# Side-chain replacements in a minibinder against a gene transfer agent family protein

The target is a gene transfer agent family protein from Alphaproteobacteria. Its binding site combines strands and loops near the N-terminus with an adjoining helical surface and a loop near the C-terminus.

Target sequence: MTHRVSKIWAGGEHDFALGLAELRALQKNCDAGPEVIMTRLRVGSWMVDDVIEVLRLGLIGAEMEPKEAGPLVTRTFEQYGAYALKLVAYEVITAALIVEADDPVGEPDGVEPMANRENGNSPESTVPGP

Starting binder, 72 residues: SDAADEMIEKLRKELYRLIRENPRLYKRLQRAAKNGDPEEAAALRDRLDELEREQIYYQGRWEYFKKRRKRR

Folding the sequences together gives this model.
């Protein structure tokens, strides 16, 4: 099933979901498979449309009106730039392609990454959950 | 609801702060590169990497507490 994720991003606070229909539209509009798009977002070789279409279609898949989704993403992109949006775009497409079990983590610690946990142990990161 | 609501709002504030700081840092990085200041450019790139890690962390925590609150 389509995973819906909630994100705080430069355009506000919204849900995103890329279901099968949205993934097919993404593939068509970006002329690349969703995994290729995800990889480009990860390594920094993304196109502008990789960012815009992931977010736009993610909003539509989470039931935002298409007439609202496009302008929201375009306006946000013009105001903040692609670099402010690429991270949330990556998180959205990752959630759609790498599906985890519901509640995969009982959030183990809740410590902040920087200031409070000075033990310096191995950082296998706290990989941000996809 | 009190402690969880406070945590959700604290995380939300941190996320908005990081989101607003991001374009400011990219603008400074562009300026440092244009002025030929490689030490400042490198420091700004490091700060941007750190900012992204912070965003991912706070985003995950905010989602976690929001999800727990909604499970009623």

Every structure and outcome here is computed, with no affinity measurement behind it.

The binder meets the target with two helices. Both converge on target I8, and the second also lies against target K86 and L87. Each variant is made from the current lead, initially the starting binder, and compared with it. Replacements are always in the binder.

## P23->W

P23, in the first helix, only grazes target Y80. With tryptophan there, the binder is about as likely to bind, by the model, and the lead stays. W23 packs against Y80, and the shifted pose pairs binder K66 with target E13, but these additions bring no net gain.

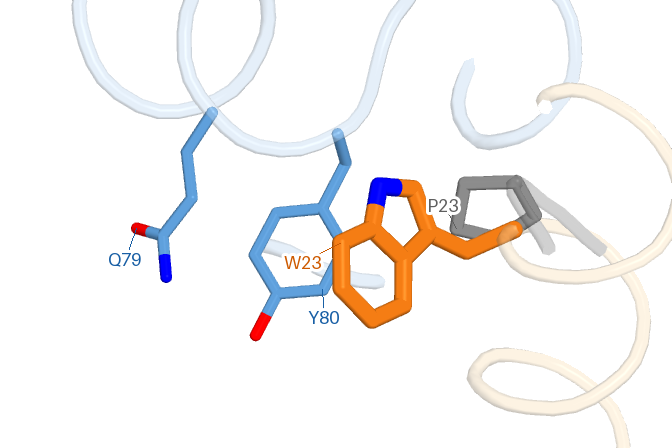
P23->W near target Q79 and Y80, with the old side chain gray, the new one orange and target residues blue. These views use one predicted model apiece and draw its polar contacts as dashes; the text follows the consensus of the predictions, so the two can differ.

## E52->L

E52, in the second helix, forms a salt bridge with target K86 and packs against target L87. The calculation disfavors the replacement. Leucine keeps the L87 contact but cannot pair with a lysine, so the lost salt bridge is the likely cost.

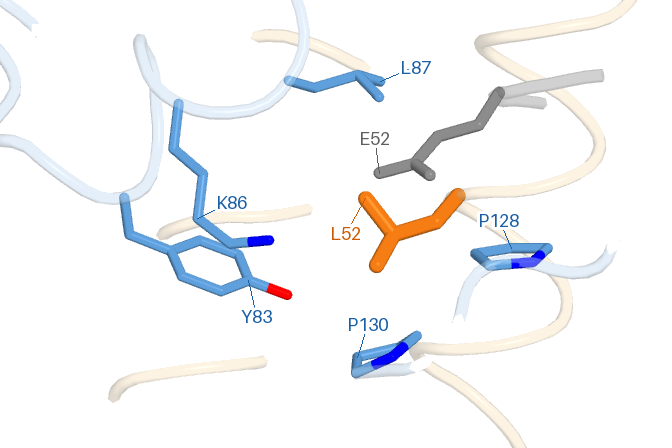
E52->L near target Y83, K86 and L87.

## I19->H, Y26->M, Y58->K and W62->Y

I19 rests on target I8, W9 and A10, and Y26 on target Y83. Y58 hydrogen-bonds to target E112, while W62 covers target S6, K7 and I8. This variant is far less likely to bind, by the model. No reliable placement emerges. Putting polar histidine on a hydrophobic patch may hurt, but the replacements cannot be judged separately.

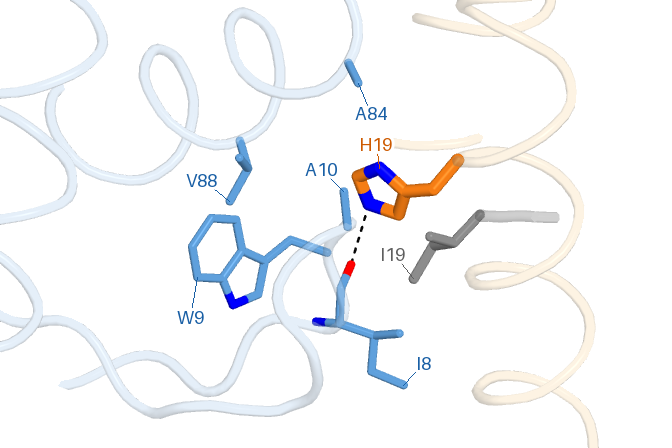
I19->H near target I8, W9 and A10.

## Q59->N

Q59, in the second helix, packs against target K7 and hydrogen-bonds to the backbone of target I8. Asparagine is favored by the calculation, and this variant becomes the current lead.

N59 keeps the same contacts with a side chain one methylene shorter, which may let the helix settle more snugly against the strand. In the adjusted pose, binder Y16 hydrogen-bonds to target E13, and binder E63 to the backbone of target S6.

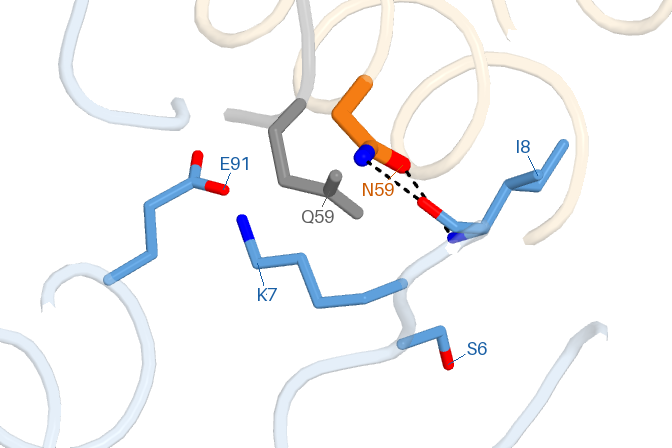
Q59->N near target S6, K7, I8 and E91.

## L15->F, E52->A, Q55->W and Y57->I

L15 touches target I8, E52 pairs with target K86, and both E52 and Q55 lean on target L87. Y57 has no persistent contact in this lead. The calculation strongly disfavors the combination. It finds no convincing pose, though losing the K86 salt bridge and adding bulk at 15 and 55 are plausible causes.

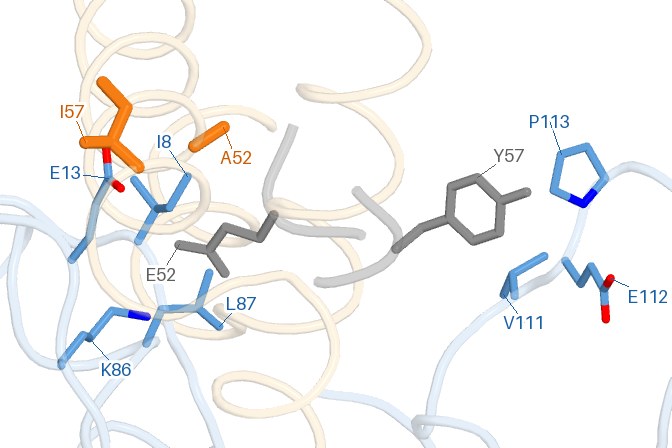
Y57->I and E52->A, overlaid on the earlier pose near target K86, L87, E112 and P113.

## Y26->V, E52->D, Q55->Y and E63->S

Y26 lies against target Y83 and hydrogen-bonds to target K86, the partner of E52. Q55 touches target L87, and E63 packs on target V5 and S6, bonding to the S6 backbone. By the model, this variant is less likely to bind.

Y55 adds a hydrogen bond to the target I8 backbone, but V26 and S63 scarcely reach the target. D52 loses the salt bridge despite keeping its charge, suggesting that length matters too.

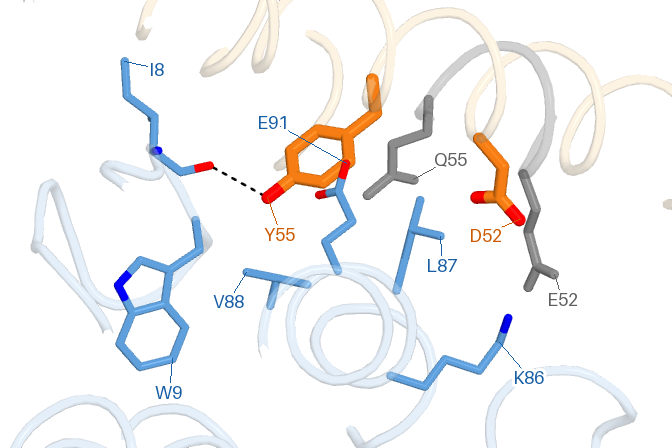
Q55->Y and E52->D near target I8, K86 and L87.

## L15->F, Y57->M, G60->W and R68->M

Of these residues, only L15 consistently touches the target, at I8. The set is heavily disfavored by the calculation. F15 reaches target I8 and W9, but binder I19 loses both, and binder Y16 trades its bond to target E13 for backbone bonds. The larger ring may displace its neighbors, although the other replacements, which make no lasting contact, could contribute.

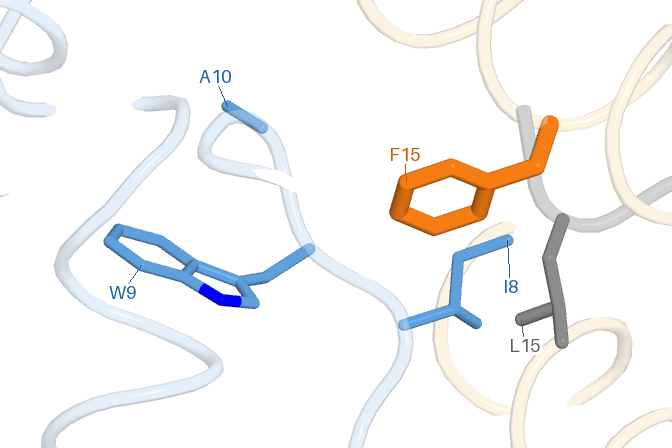
L15->F near target I8, W9 and A10.

## K13->A

Binder K13, in the first helix, has no regular partner on the target. The predicted chance of binding is essentially unchanged, and the lead is kept. Alanine makes no contact either, as expected for a position outside the interface.

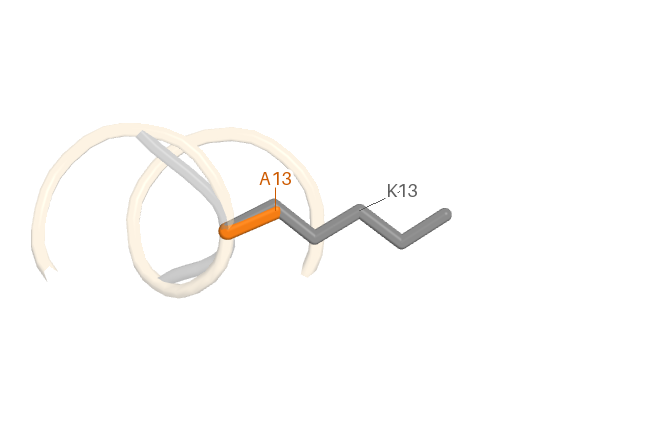
K13->A, with the old binder overlaid on the new pose and no target residue close enough to draw.

## R12->M, Y16->D, I56->D and G60->D

R12 and Y16 both pack on target I8 and engage target E13, through a salt bridge and a hydrogen bond respectively. I56 touches target L87 and E91, while G60 is free. The model makes this variant much less likely to bind.

M12 keeps only I8, D16 loses contact, and D56 puts negative charge beside E91. D60 gains a salt bridge with target K7, apparently too little to compensate.

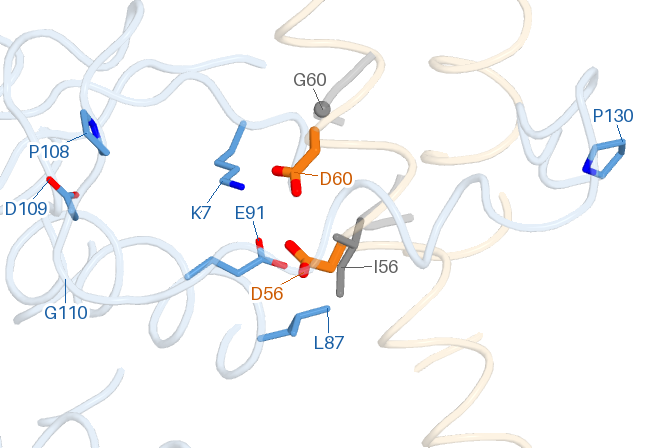
I56->D and G60->D near target K7, L87 and E91.

## Y16->R, I19->H, E52->P and E63->L

Y16 and I19 help surround target I8, E52 pairs with target K86, and E63 bonds to the target S6 backbone. The calculation weighs heavily against this variant. With no dependable pose, the cause is uncertain, but all of these positions carry contacts, and proline could also disrupt the second helix.

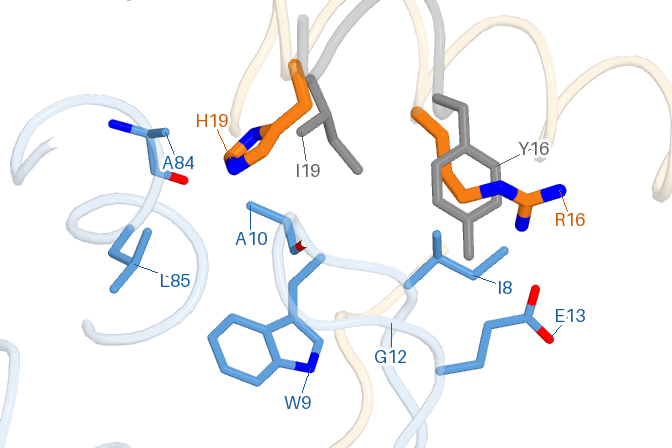
Y16->R and I19->H, overlaid on the earlier pose near target I8, W9, A10 and E13.

## N22->E, P23->L, Y26->I and W62->F

N22 brushes target Y83 and A84, P23 rests on A84, and Y26 engages target Y83 and K86. W62 spans target S6, K7, I8 and E13. Binding is less likely for this variant, by the model.

E22 remains marginal, L23 moves to target Y80, and I26 packs on Y83 and A84. F62 gives up K7, and binder Y16 loses its hydrogen bond to E13. Those losses may matter, but no replacement is isolated.

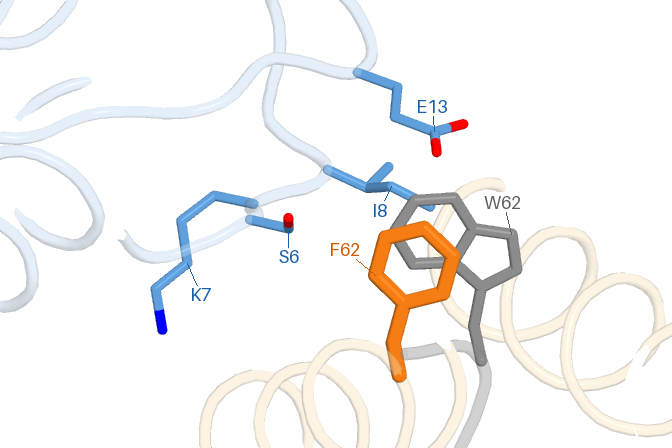
W62->F near target S6, K7, I8 and E13.

## R45->K

R45, in the second helix, makes no sustained target contact. The calculation has no real preference, so the lead stands. Lysine preserves the charge and likewise stays off the interface.

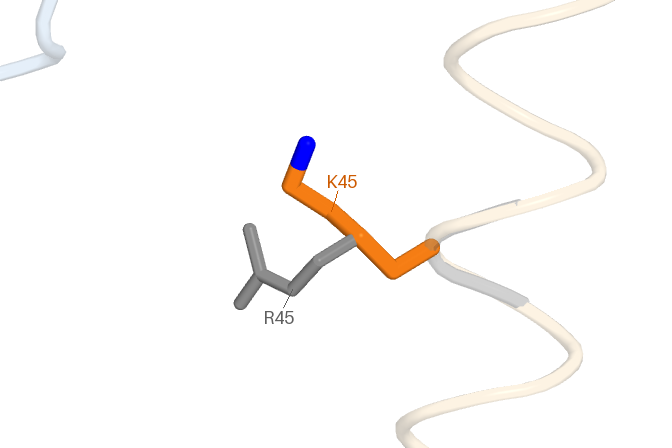
R45->K, with the old binder overlaid on the new pose and no target residue close enough to draw.

## E63->K

E63 sits against target V5 and S6 and hydrogen-bonds to the S6 backbone. Reversing its charge makes the design far less likely to bind, by the model. K63 holds no contact, and the shifted pose also separates binder N59 from target K7. Lysine cannot accept a hydrogen bond as glutamate does, and it may be repelled by this basic stretch of the target.

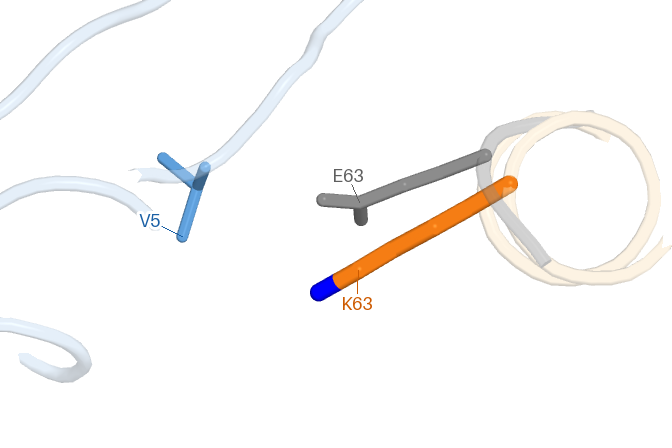
E63->K near target V5, with the old binder overlaid on the new pose.

## N59->W

N59 touches target K7 and bonds to the target I8 backbone. Tryptophan is disfavored by the calculation. It keeps both interactions and adds target L87, V88 and E91, so contacts alone do not explain the result. Since asparagine also outperforms glutamine, this position probably suits a compact side chain.

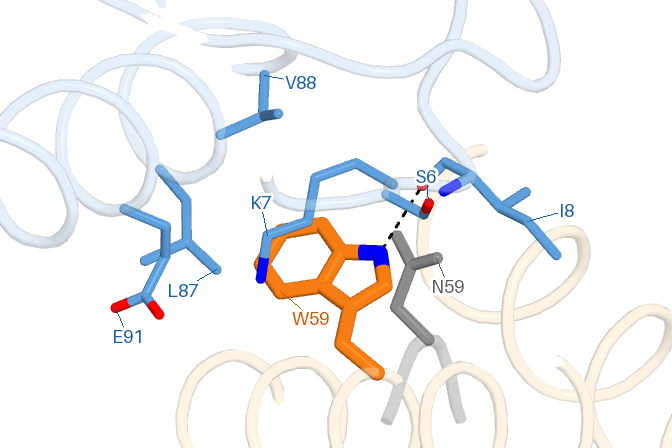
N59->W near target K7, I8, L87, V88 and E91.

## E14->K, Y26->I, E54->Q and Q55->M

E14 and E54 have no stable target contacts in this lead. Y26 engages target Y83 and K86, and Q55 packs on target L87. This variant is more likely to bind, by the model, and becomes the current lead with all four replacements.

K14 forms a salt bridge with target E112, I26 packs on target Y83 and A84, and M55 offers L87 a nonpolar partner. Q54 stays uninvolved, while binder I19 and P23 gain target Y80. Better charge matching and hydrophobic packing may both help, but the credit cannot be divided.

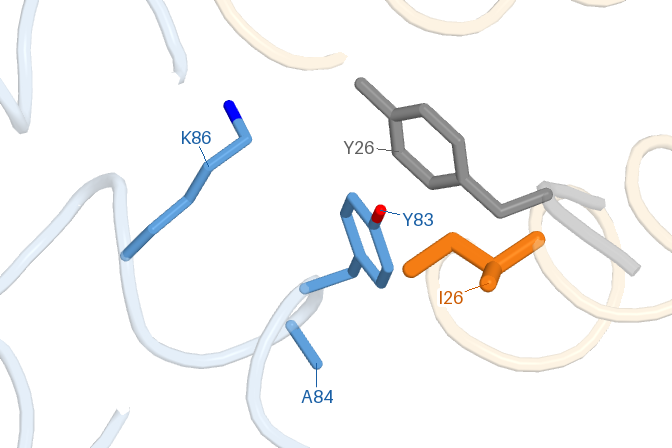
Y26->I near target Y83, A84 and K86.

## W62->F

W62, in the second helix, lies across target S6, K7 and I8. The calculation disfavors phenylalanine on its own. F62 exchanges K7 for target E13, while binder Y16 loses its E13 hydrogen bond and binder E63 its packing on S6. The smaller ring probably covers the strand less well.

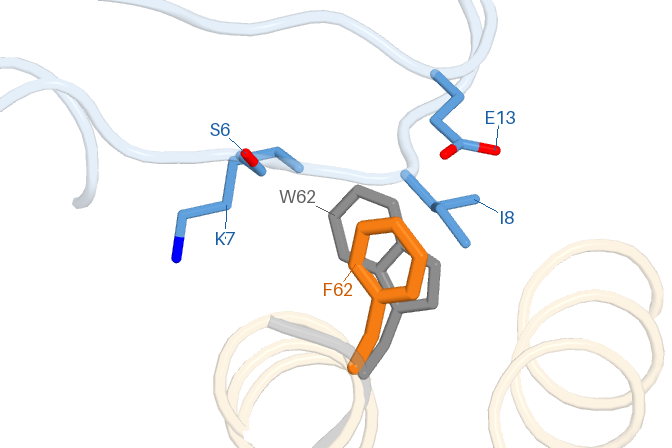
W62->F near target S6, K7, I8 and E13, with the old binder overlaid on the new pose.

## W62->Q

The same tryptophan, covering target S6 through I8, now becomes glutamine. By the model, binding is less likely. Q62 touches I8 and bonds to the S6 backbone, but K7 is lost, as is the salt bridge between binder K66 and target D15. A new hydrogen bond seems a poor substitute for the broad indole surface.

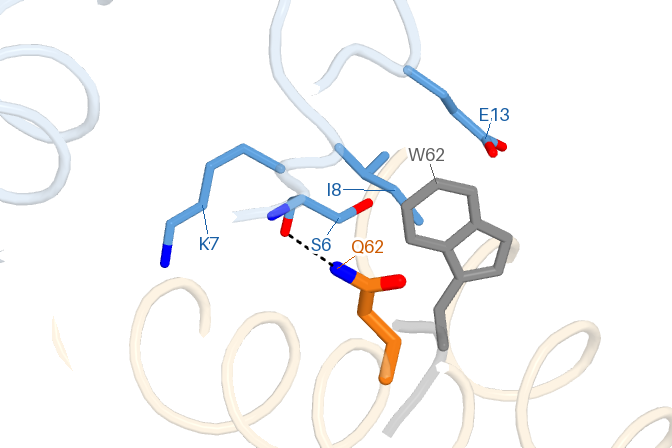
W62->Q near target S6, K7, I8 and E13.

## I19->L, Q30->G, W62->F and F65->W

I19 packs on target I8, W9, A10 and Y80, and W62 on target S6 through I8. Q30 skims target Y83, and F65 has no steady partner. This combination is strongly disfavored by the calculation.

L19 keeps only I8 and W9, F62 again loses target K7, and G30 and W65 make no lasting contact. The drop exceeds that of W62->F alone, so the other replacements probably add to it, perhaps through poorer packing at 19 or a glycine-weakened helix.

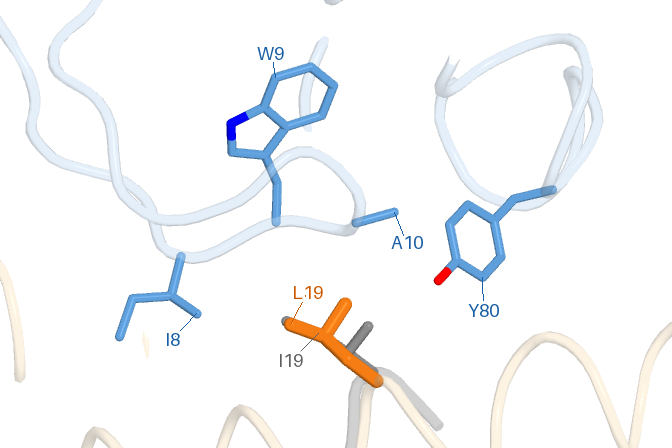
I19->L near target I8, W9, A10 and Y80.

## R12->L

R12, in the first helix, packs on target I8 and forms a salt bridge with target E13. The leucine variant is much less likely to bind, by the model. L12 retains I8 but loses E13, and binder Y16 loses its E13 hydrogen bond too. New packing on target P108 and P113 does not make up for this, suggesting that the arginine anchors this end of the interface.

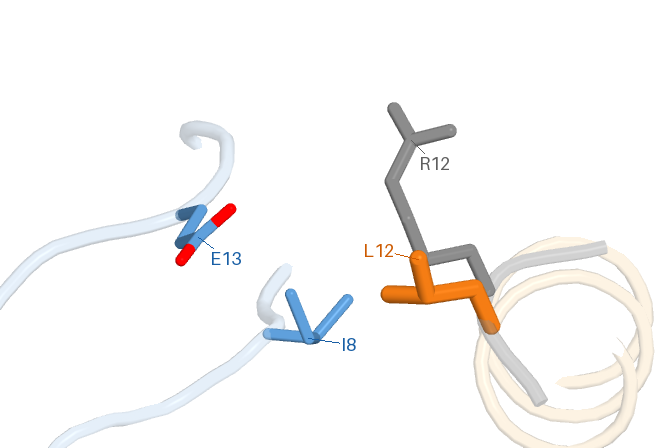
R12->L near target I8 and E13.

## What the target wants from a binder

The best design carries E14->K, Y26->I, E54->Q, Q55->M and Q59->N. It is far more likely to bind than the starting design, by the model, and its predicted interface is confident.

Final sequence: SDAADEMIEKLRKKLYRLIRENPRLIKRLQRAAKNGDPEEAAALRDRLDELERQMIYYNGRWEYFKKRRKRR

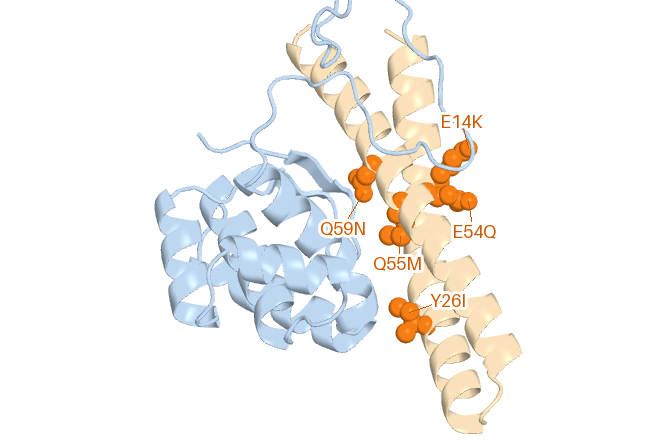
The final complex, with the target pale blue, the binder pale orange and side chains that differ from the start as orange spheres.

The predictions favor enclosing target I8 with binder R12, L15, Y16, I19 and W62. Single replacements support the large indole at 62, compact asparagine at 59 for the I8 backbone bond, arginine at 12 for target E13, glutamate at 52 for target K86, and glutamate at 63 for the target S6 backbone.

Evidence from combined replacements is less direct. It favors nonpolar side chains at binder 26, 55 and 56 against target Y83, A84 and L87, and lysine at 14 facing target E112. Binder 13, 23 and 45 tolerate the replacements tried.

The calculations argue against removing the charge at 12 or 52, reversing it at 63, enlarging 59 or shrinking 62. Acid at 56, beside target E91, also looks risky. Extra contacts offer little predicted benefit when they unsettle the arrangement around target I8 and E13.